Mutational analysis of a nanobody designed against a Weissella transcriptional regulator

The target is a transcriptional regulator from Weissella, or possibly one domain of it: MADKLDHILSDYFTGRLDANIKASELVKQFGQAINQRHLDMWLFQSHVIGSVLQLESEQHIKTFRARYGNHDSWDDVAIEASVDKRTCQRWRDSFKNKLKNVL

The starting nanobody, numbered sequentially like the target rather than by an antibody scheme, is: QVQLVESGGGLVQPRGSLRLSCAASGFTSSIRVVSWYRQAPGKEREMVSTILLSTGSTNYSDSVKGRFTISRDNAKNTVYLHMNSLKPEDTAVYYCNATSGGRFPWGQGTQVTVSS

All structures and effects on binding described here are computed predictions, not measurements.

1. Mutation V33A is predicted to enhance target binding. In the binder's CDR1, alanine lies against the target's H47 as valine does, while binder Y37 newly meets target S51 and binder T99 settles against H47. The smaller side chain may let its neighbours approach the target helix more closely. V33A enters the parent sequence, the best design so far.

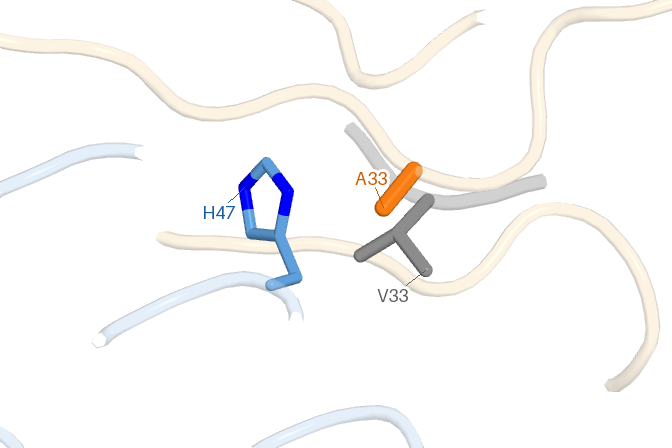
V33A beside target H47, with the old side chain in gray, the new one in orange and target residues in blue. In every panel, a dashed line is a polar contact in that particular model; the discussion ignores those that don't recur across predictions.

2. With L52F, binding is expected to fall sharply relative to the parent sequence. Leucine at this CDR2 position nestles against the target's D40, L43 and F44, whereas the phenylalanine mutant cannot be placed reliably on the target. A rigid ring may be too bulky here, and leucine stays.

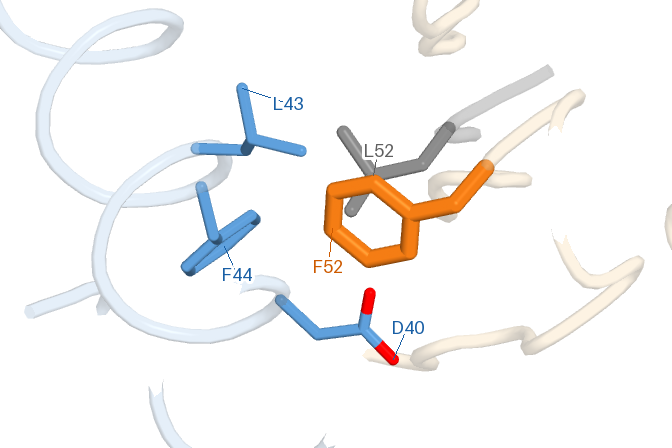
L52F with target D40, L43 and F44.

3. The L52S mutant is probably a much worse binder. Serine gives up leucine's contacts and only grazes the target's H47. The binder shifts, making new contacts with target G50, S51 and Q54 but losing its R32 salt bridge to E25, its S35 hydrogen bond to H47 and its T50 contact with F44. Leucine thus appears to anchor the loop as a small polar residue cannot, and it is retained.

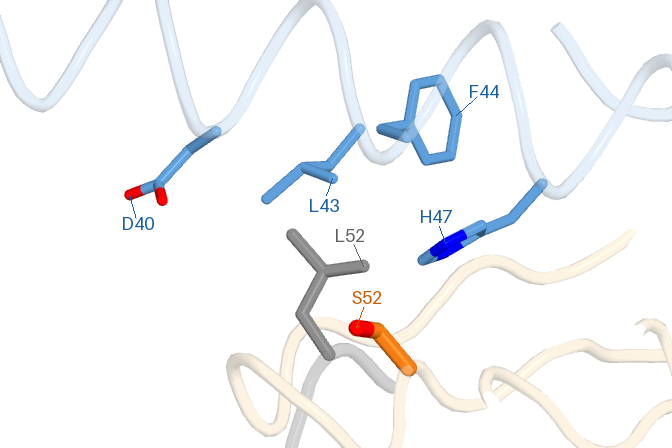
L52S with target D40, L43, F44 and H47.

4. The binder is changed by A33M+S35Y+A98S, and a large impairment of binding is predicted. In the parent sequence all three positions face the target's H47: A33 rests against it, S35 hydrogen-bonds to it and A98 brushes it. The mutant has no dependable binding pose. Crowding around the histidine is plausible, although no single mutation can be blamed, and none is kept.

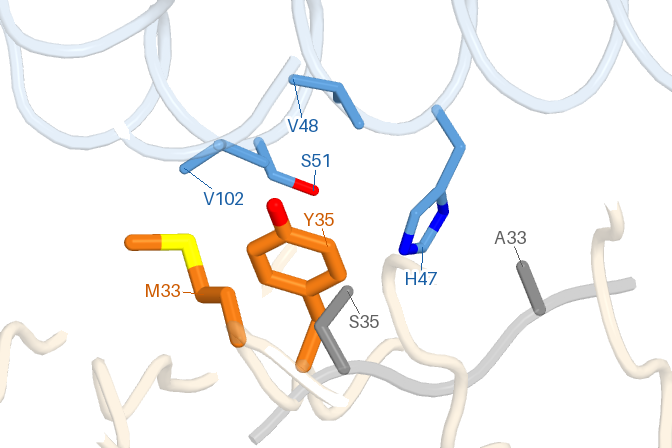
S35Y and A33M with target H47, V48, S51 and V102.

5. The L52M+T55V+F104W mutant is modelled to bind far less tightly than the parent sequence. Methionine keeps the target's L43 and F44 but loses D40, and valine touches D40 where threonine touches Q36. Binder S57 also loses its hydrogen bond to D40, which may leave that carboxylate in a less favorable, greasier setting. In CDR3, tryptophan gains a backbone hydrogen bond to target Q54 and still lies against it, but leaves G50 and S51. The set is discarded.

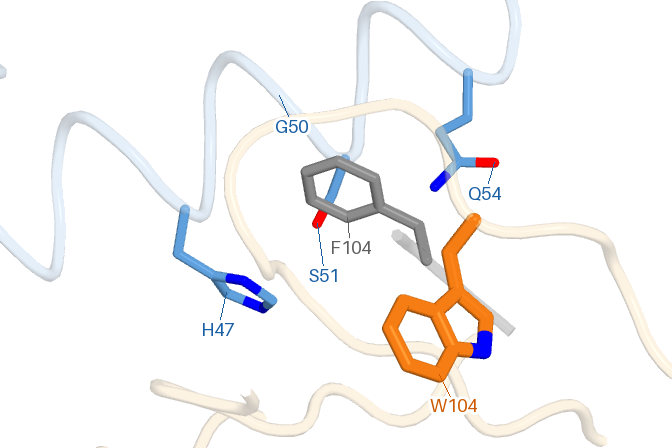
F104W with target H47, G50, S51 and Q54.

6. The F104M mutant is predicted to bind the target worse. Phenylalanine covers the target's G50, S51 and Q54, whereas methionine offers only a backbone hydrogen bond to Q54. Glycine and serine leave a shallow patch on a helix, and the new bond apparently does not repay uncovering it. The parent sequence stands.

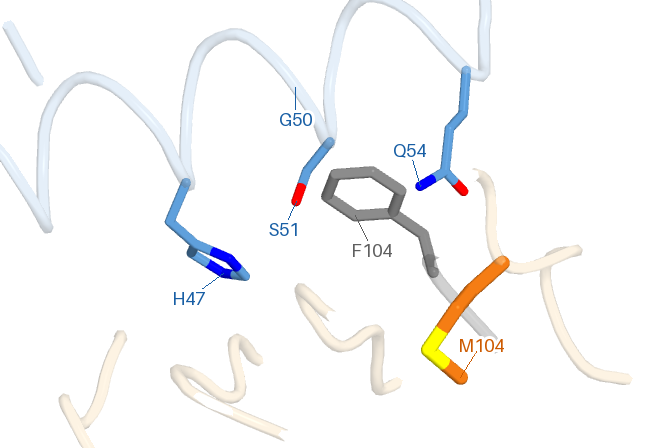
F104M with target H47, G50, S51 and Q54.

7. Mutations T50V+S57A+F104Y greatly enhance predicted binding. Valine keeps threonine's contact with the target's F44, though not with H47, and alanine stays against F44 while giving up serine's hydrogen bond to D40. Tyrosine covers target G50, S51 and Q54 as phenylalanine does, and binder S61 now reaches target N101. Removing hydroxyls beside the F44 ring may improve the hydrophobic fit, but the contributions are not separated. All three join the parent sequence.

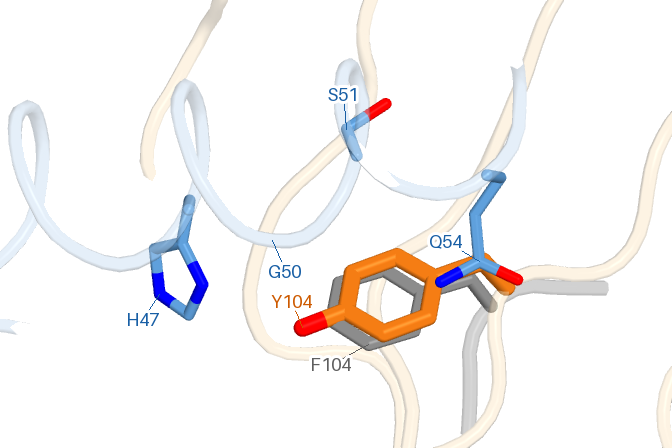
F104Y with target H47, G50, S51 and Q54.

8. With R32N+A57G+Y104R, binding is expected to decrease relative to the parent sequence. Asparagine forfeits the salt bridge to the target's E25, and glycine scarcely reaches F44. Arginine hydrogen-bonds to the backbone of target S46 and, through its own backbone, to Q54; it lies along G50 and Q54 but leaves S51. Binder T55 and W106 gain contacts with D40 and Q54, respectively. These additions seem not to offset the losses, and the mutant is dropped.

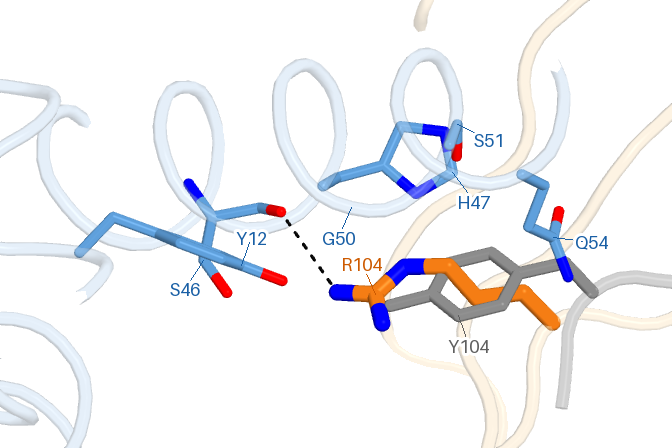
Y104R with target S46, G50, S51 and Q54 among the residues drawn.

9. The A33L+A57T+T58Y mutant is probably a much worse binder. Leucine still meets the target's H47 and threonine still meets F44, while tyrosine makes no lasting contact in place of T58's faint one with F44. Binder R32 gains H47 and T55 gains D40, but Y37 loses its hydrogen bond to the backbone of target V52, and L52 slips off D40. The larger side chains may disturb how the binder sits, and none is adopted.

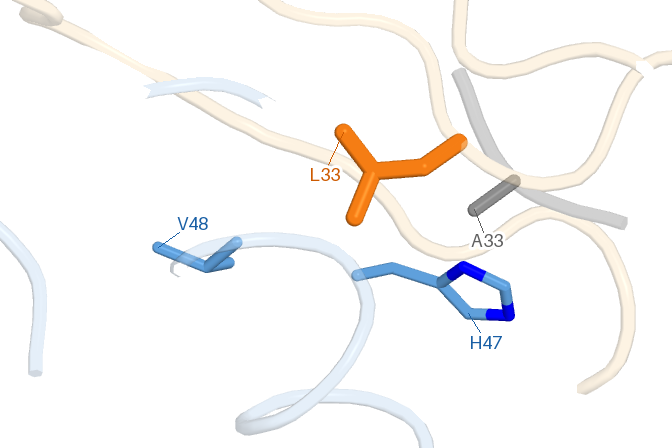
A33L with target H47 and V48.

10. The binder is changed by R32T+A57S+Y104F, with no net effect on predicted binding. Threonine loses the salt bridge to the target's E25, serine restores the hydrogen bond to D40 while touching F44, and phenylalanine covers the same patch as tyrosine. Since two mutations of mutant 7 are reversed without net cost, T50V may matter most there, although R32T clouds the comparison. The parent sequence is unchanged.

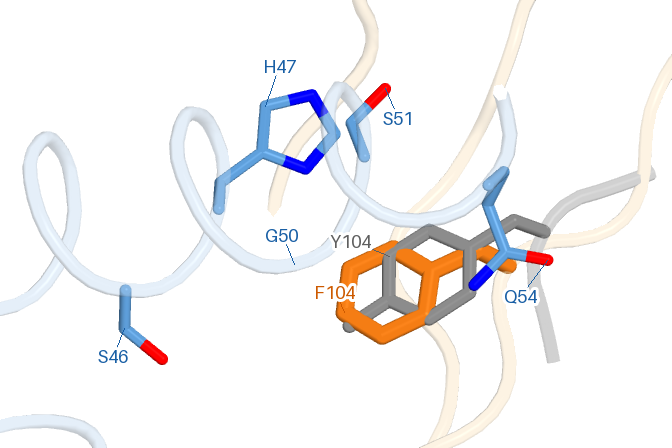
Y104F with target G50, S51 and Q54 among the residues drawn.

11. The T99I mutant is modelled to bind about as tightly as the parent sequence. Isoleucine in CDR3 keeps the contact with the target's H47 and extends to S51, while binder W106 gains a hydrogen bond and close contact with Q54. The added contacts bring no evident benefit, so threonine remains.

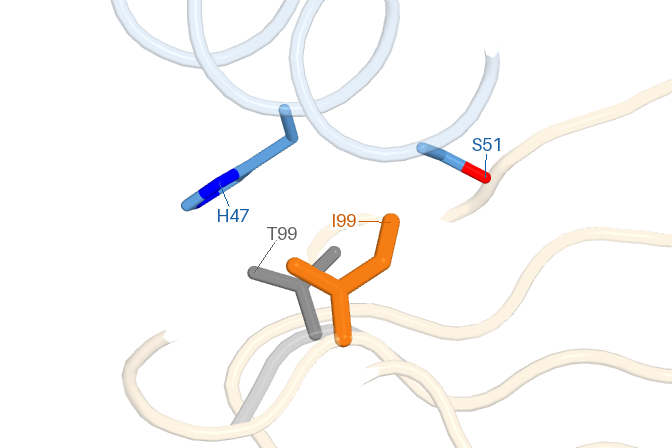
T99I with target H47 and S51.

12. The T55S+T58A+S100A mutant is predicted to bind the target better. Where T55 only skims the target's Q36 and D40, serine forms a hydrogen bond to D40, a natural partner for a hydroxyl. Position 58 remains at the fringe of target F44, and position 100 has no stable contact before or after. The new bond is the most visible explanation, though it is not tested alone. All three mutations are carried forward.

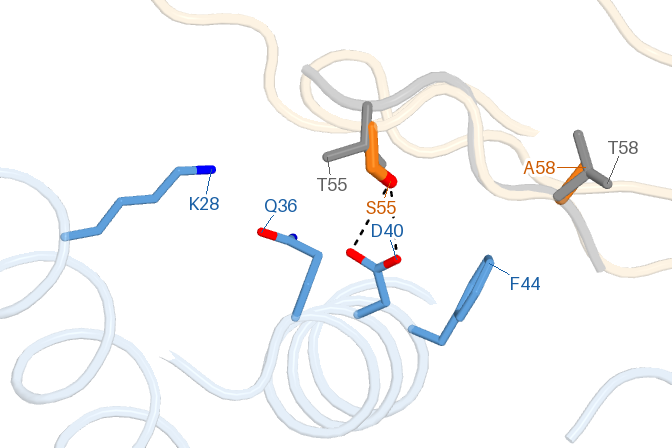
T55S and T58A with target K28, Q36, D40 and F44.

13. Mutations A33T+S35G+V50L greatly diminish predicted binding. Threonine still touches the target's H47, and leucine, like valine in this parent sequence, meets F44 and H47, but glycine removes the S35 hydrogen bond to H47. Binder N97 bonds to that histidine instead, and binder E44 and W106 gain contacts with K98 and S51. However, binder Y37 loses its hydrogen bonds to S51 and the V52 backbone and its contact with L55. Changes around H47 seem to unsettle the adjoining framework, and the set is rejected.

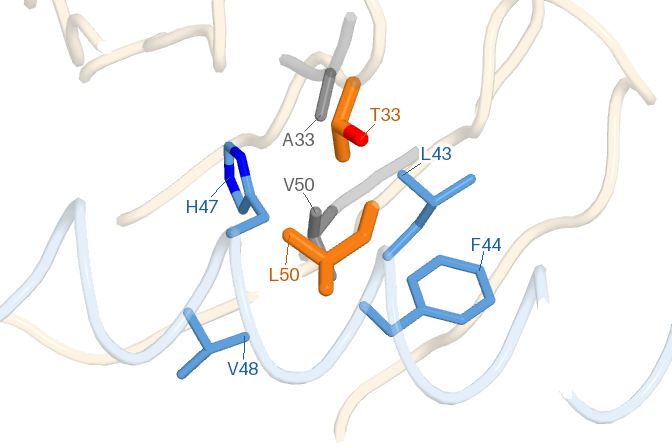
V50L and A33T with target L43, F44, H47 and V48.

14. With A57S, binding is expected to stay level with the parent sequence. Serine keeps alanine's contact with the target's F44 and adds a hydrogen bond to D40, while binder W106 comes against Q54. The bond may merely repay the cost of taking a hydroxyl out of water. Alanine is kept.

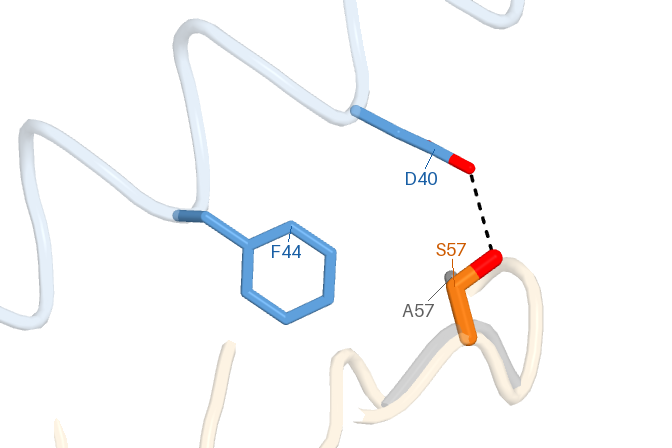
A57S with target D40 and F44.

15. Y104N is probably neutral for binding. Asparagine covers the target's G50, S51 and Q54 as tyrosine does; binder R32 gains target L43, and S61 loses N101. Given the result for methionine, covering this patch appears to matter more than having an aromatic ring. Tyrosine stays.

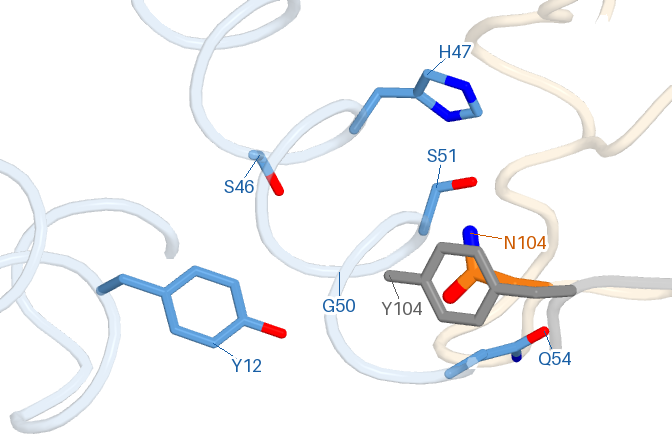
Y104N with target G50, S51 and Q54 among the residues drawn.

16. The binder is changed by R32T+V34N+Y104F, and predicted binding is severely impaired. Threonine loses the salt bridge to the target's E25, asparagine loses valine's marginal contact with H47, and phenylalanine preserves tyrosine's contacts, while binder Y37 gains target V52. These changes explain little of the drop. Because R32T and Y104F are tolerated in mutant 10, suspicion falls on V34N: this position usually points into a nanobody's core, where a polar amide could unsettle CDR1. The mutant is not kept.

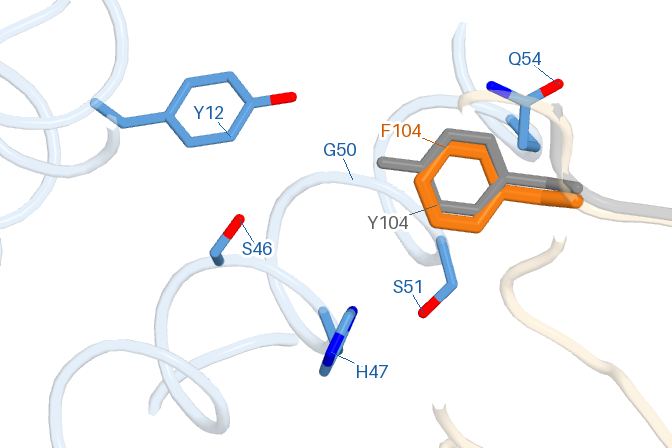
Y104F with target S46, H47, G50, S51 and Q54 among the residues drawn.

The best design overall is mutant 12, which carries V33A+T50V+T55S+S57A+T58A+S100A+F104Y. It has a confidently modelled interface and is predicted to bind far better than the starting nanobody. Its sequence is: QVQLVESGGGLVQPRGSLRLSCAASGFTSSIRAVSWYRQAPGKEREMVSVILLSSGAANYSDSVKGRFTISRDNAKNTVYLHMNSLKPEDTAVYYCNATAGGRYPWGQGTQVTVSS

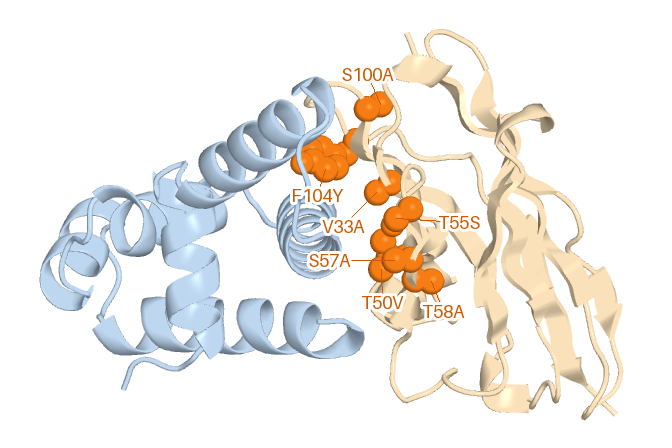
The final complex, with the target in pale blue, the binder in pale orange and side chains that differ from the start as orange spheres.

The predictions favor a binder that fits closely along the target's helical surface from D40 to L55. Around target F44, they favor leucine at binder position 52, valine at 50 and alanine or serine at 57, with serine at 55 bonding to D40. Around target H47, they favor alanine at 33 and the hydrogen-bonding S35, with threonine or isoleucine at 99. Position 104 is best filled by a side chain that covers target G50, S51 and Q54, as tyrosine, phenylalanine and asparagine do.

In the framework of the favored design, Y37 bonds to target S51 and the V52 backbone and joins R45 and W106 against L55, while M47 meets target V48 and V102. Salt bridges from binder R32 to E25 and binder E44 to K98 complete the interface, although the former seems dispensable in at least one combination. The predictions argue against phenylalanine or serine at 52 and methionine at 104. More tentatively, since the evidence comes from combined mutations, they disfavor bulk at 33, replacement of S35 and a polar residue at 34.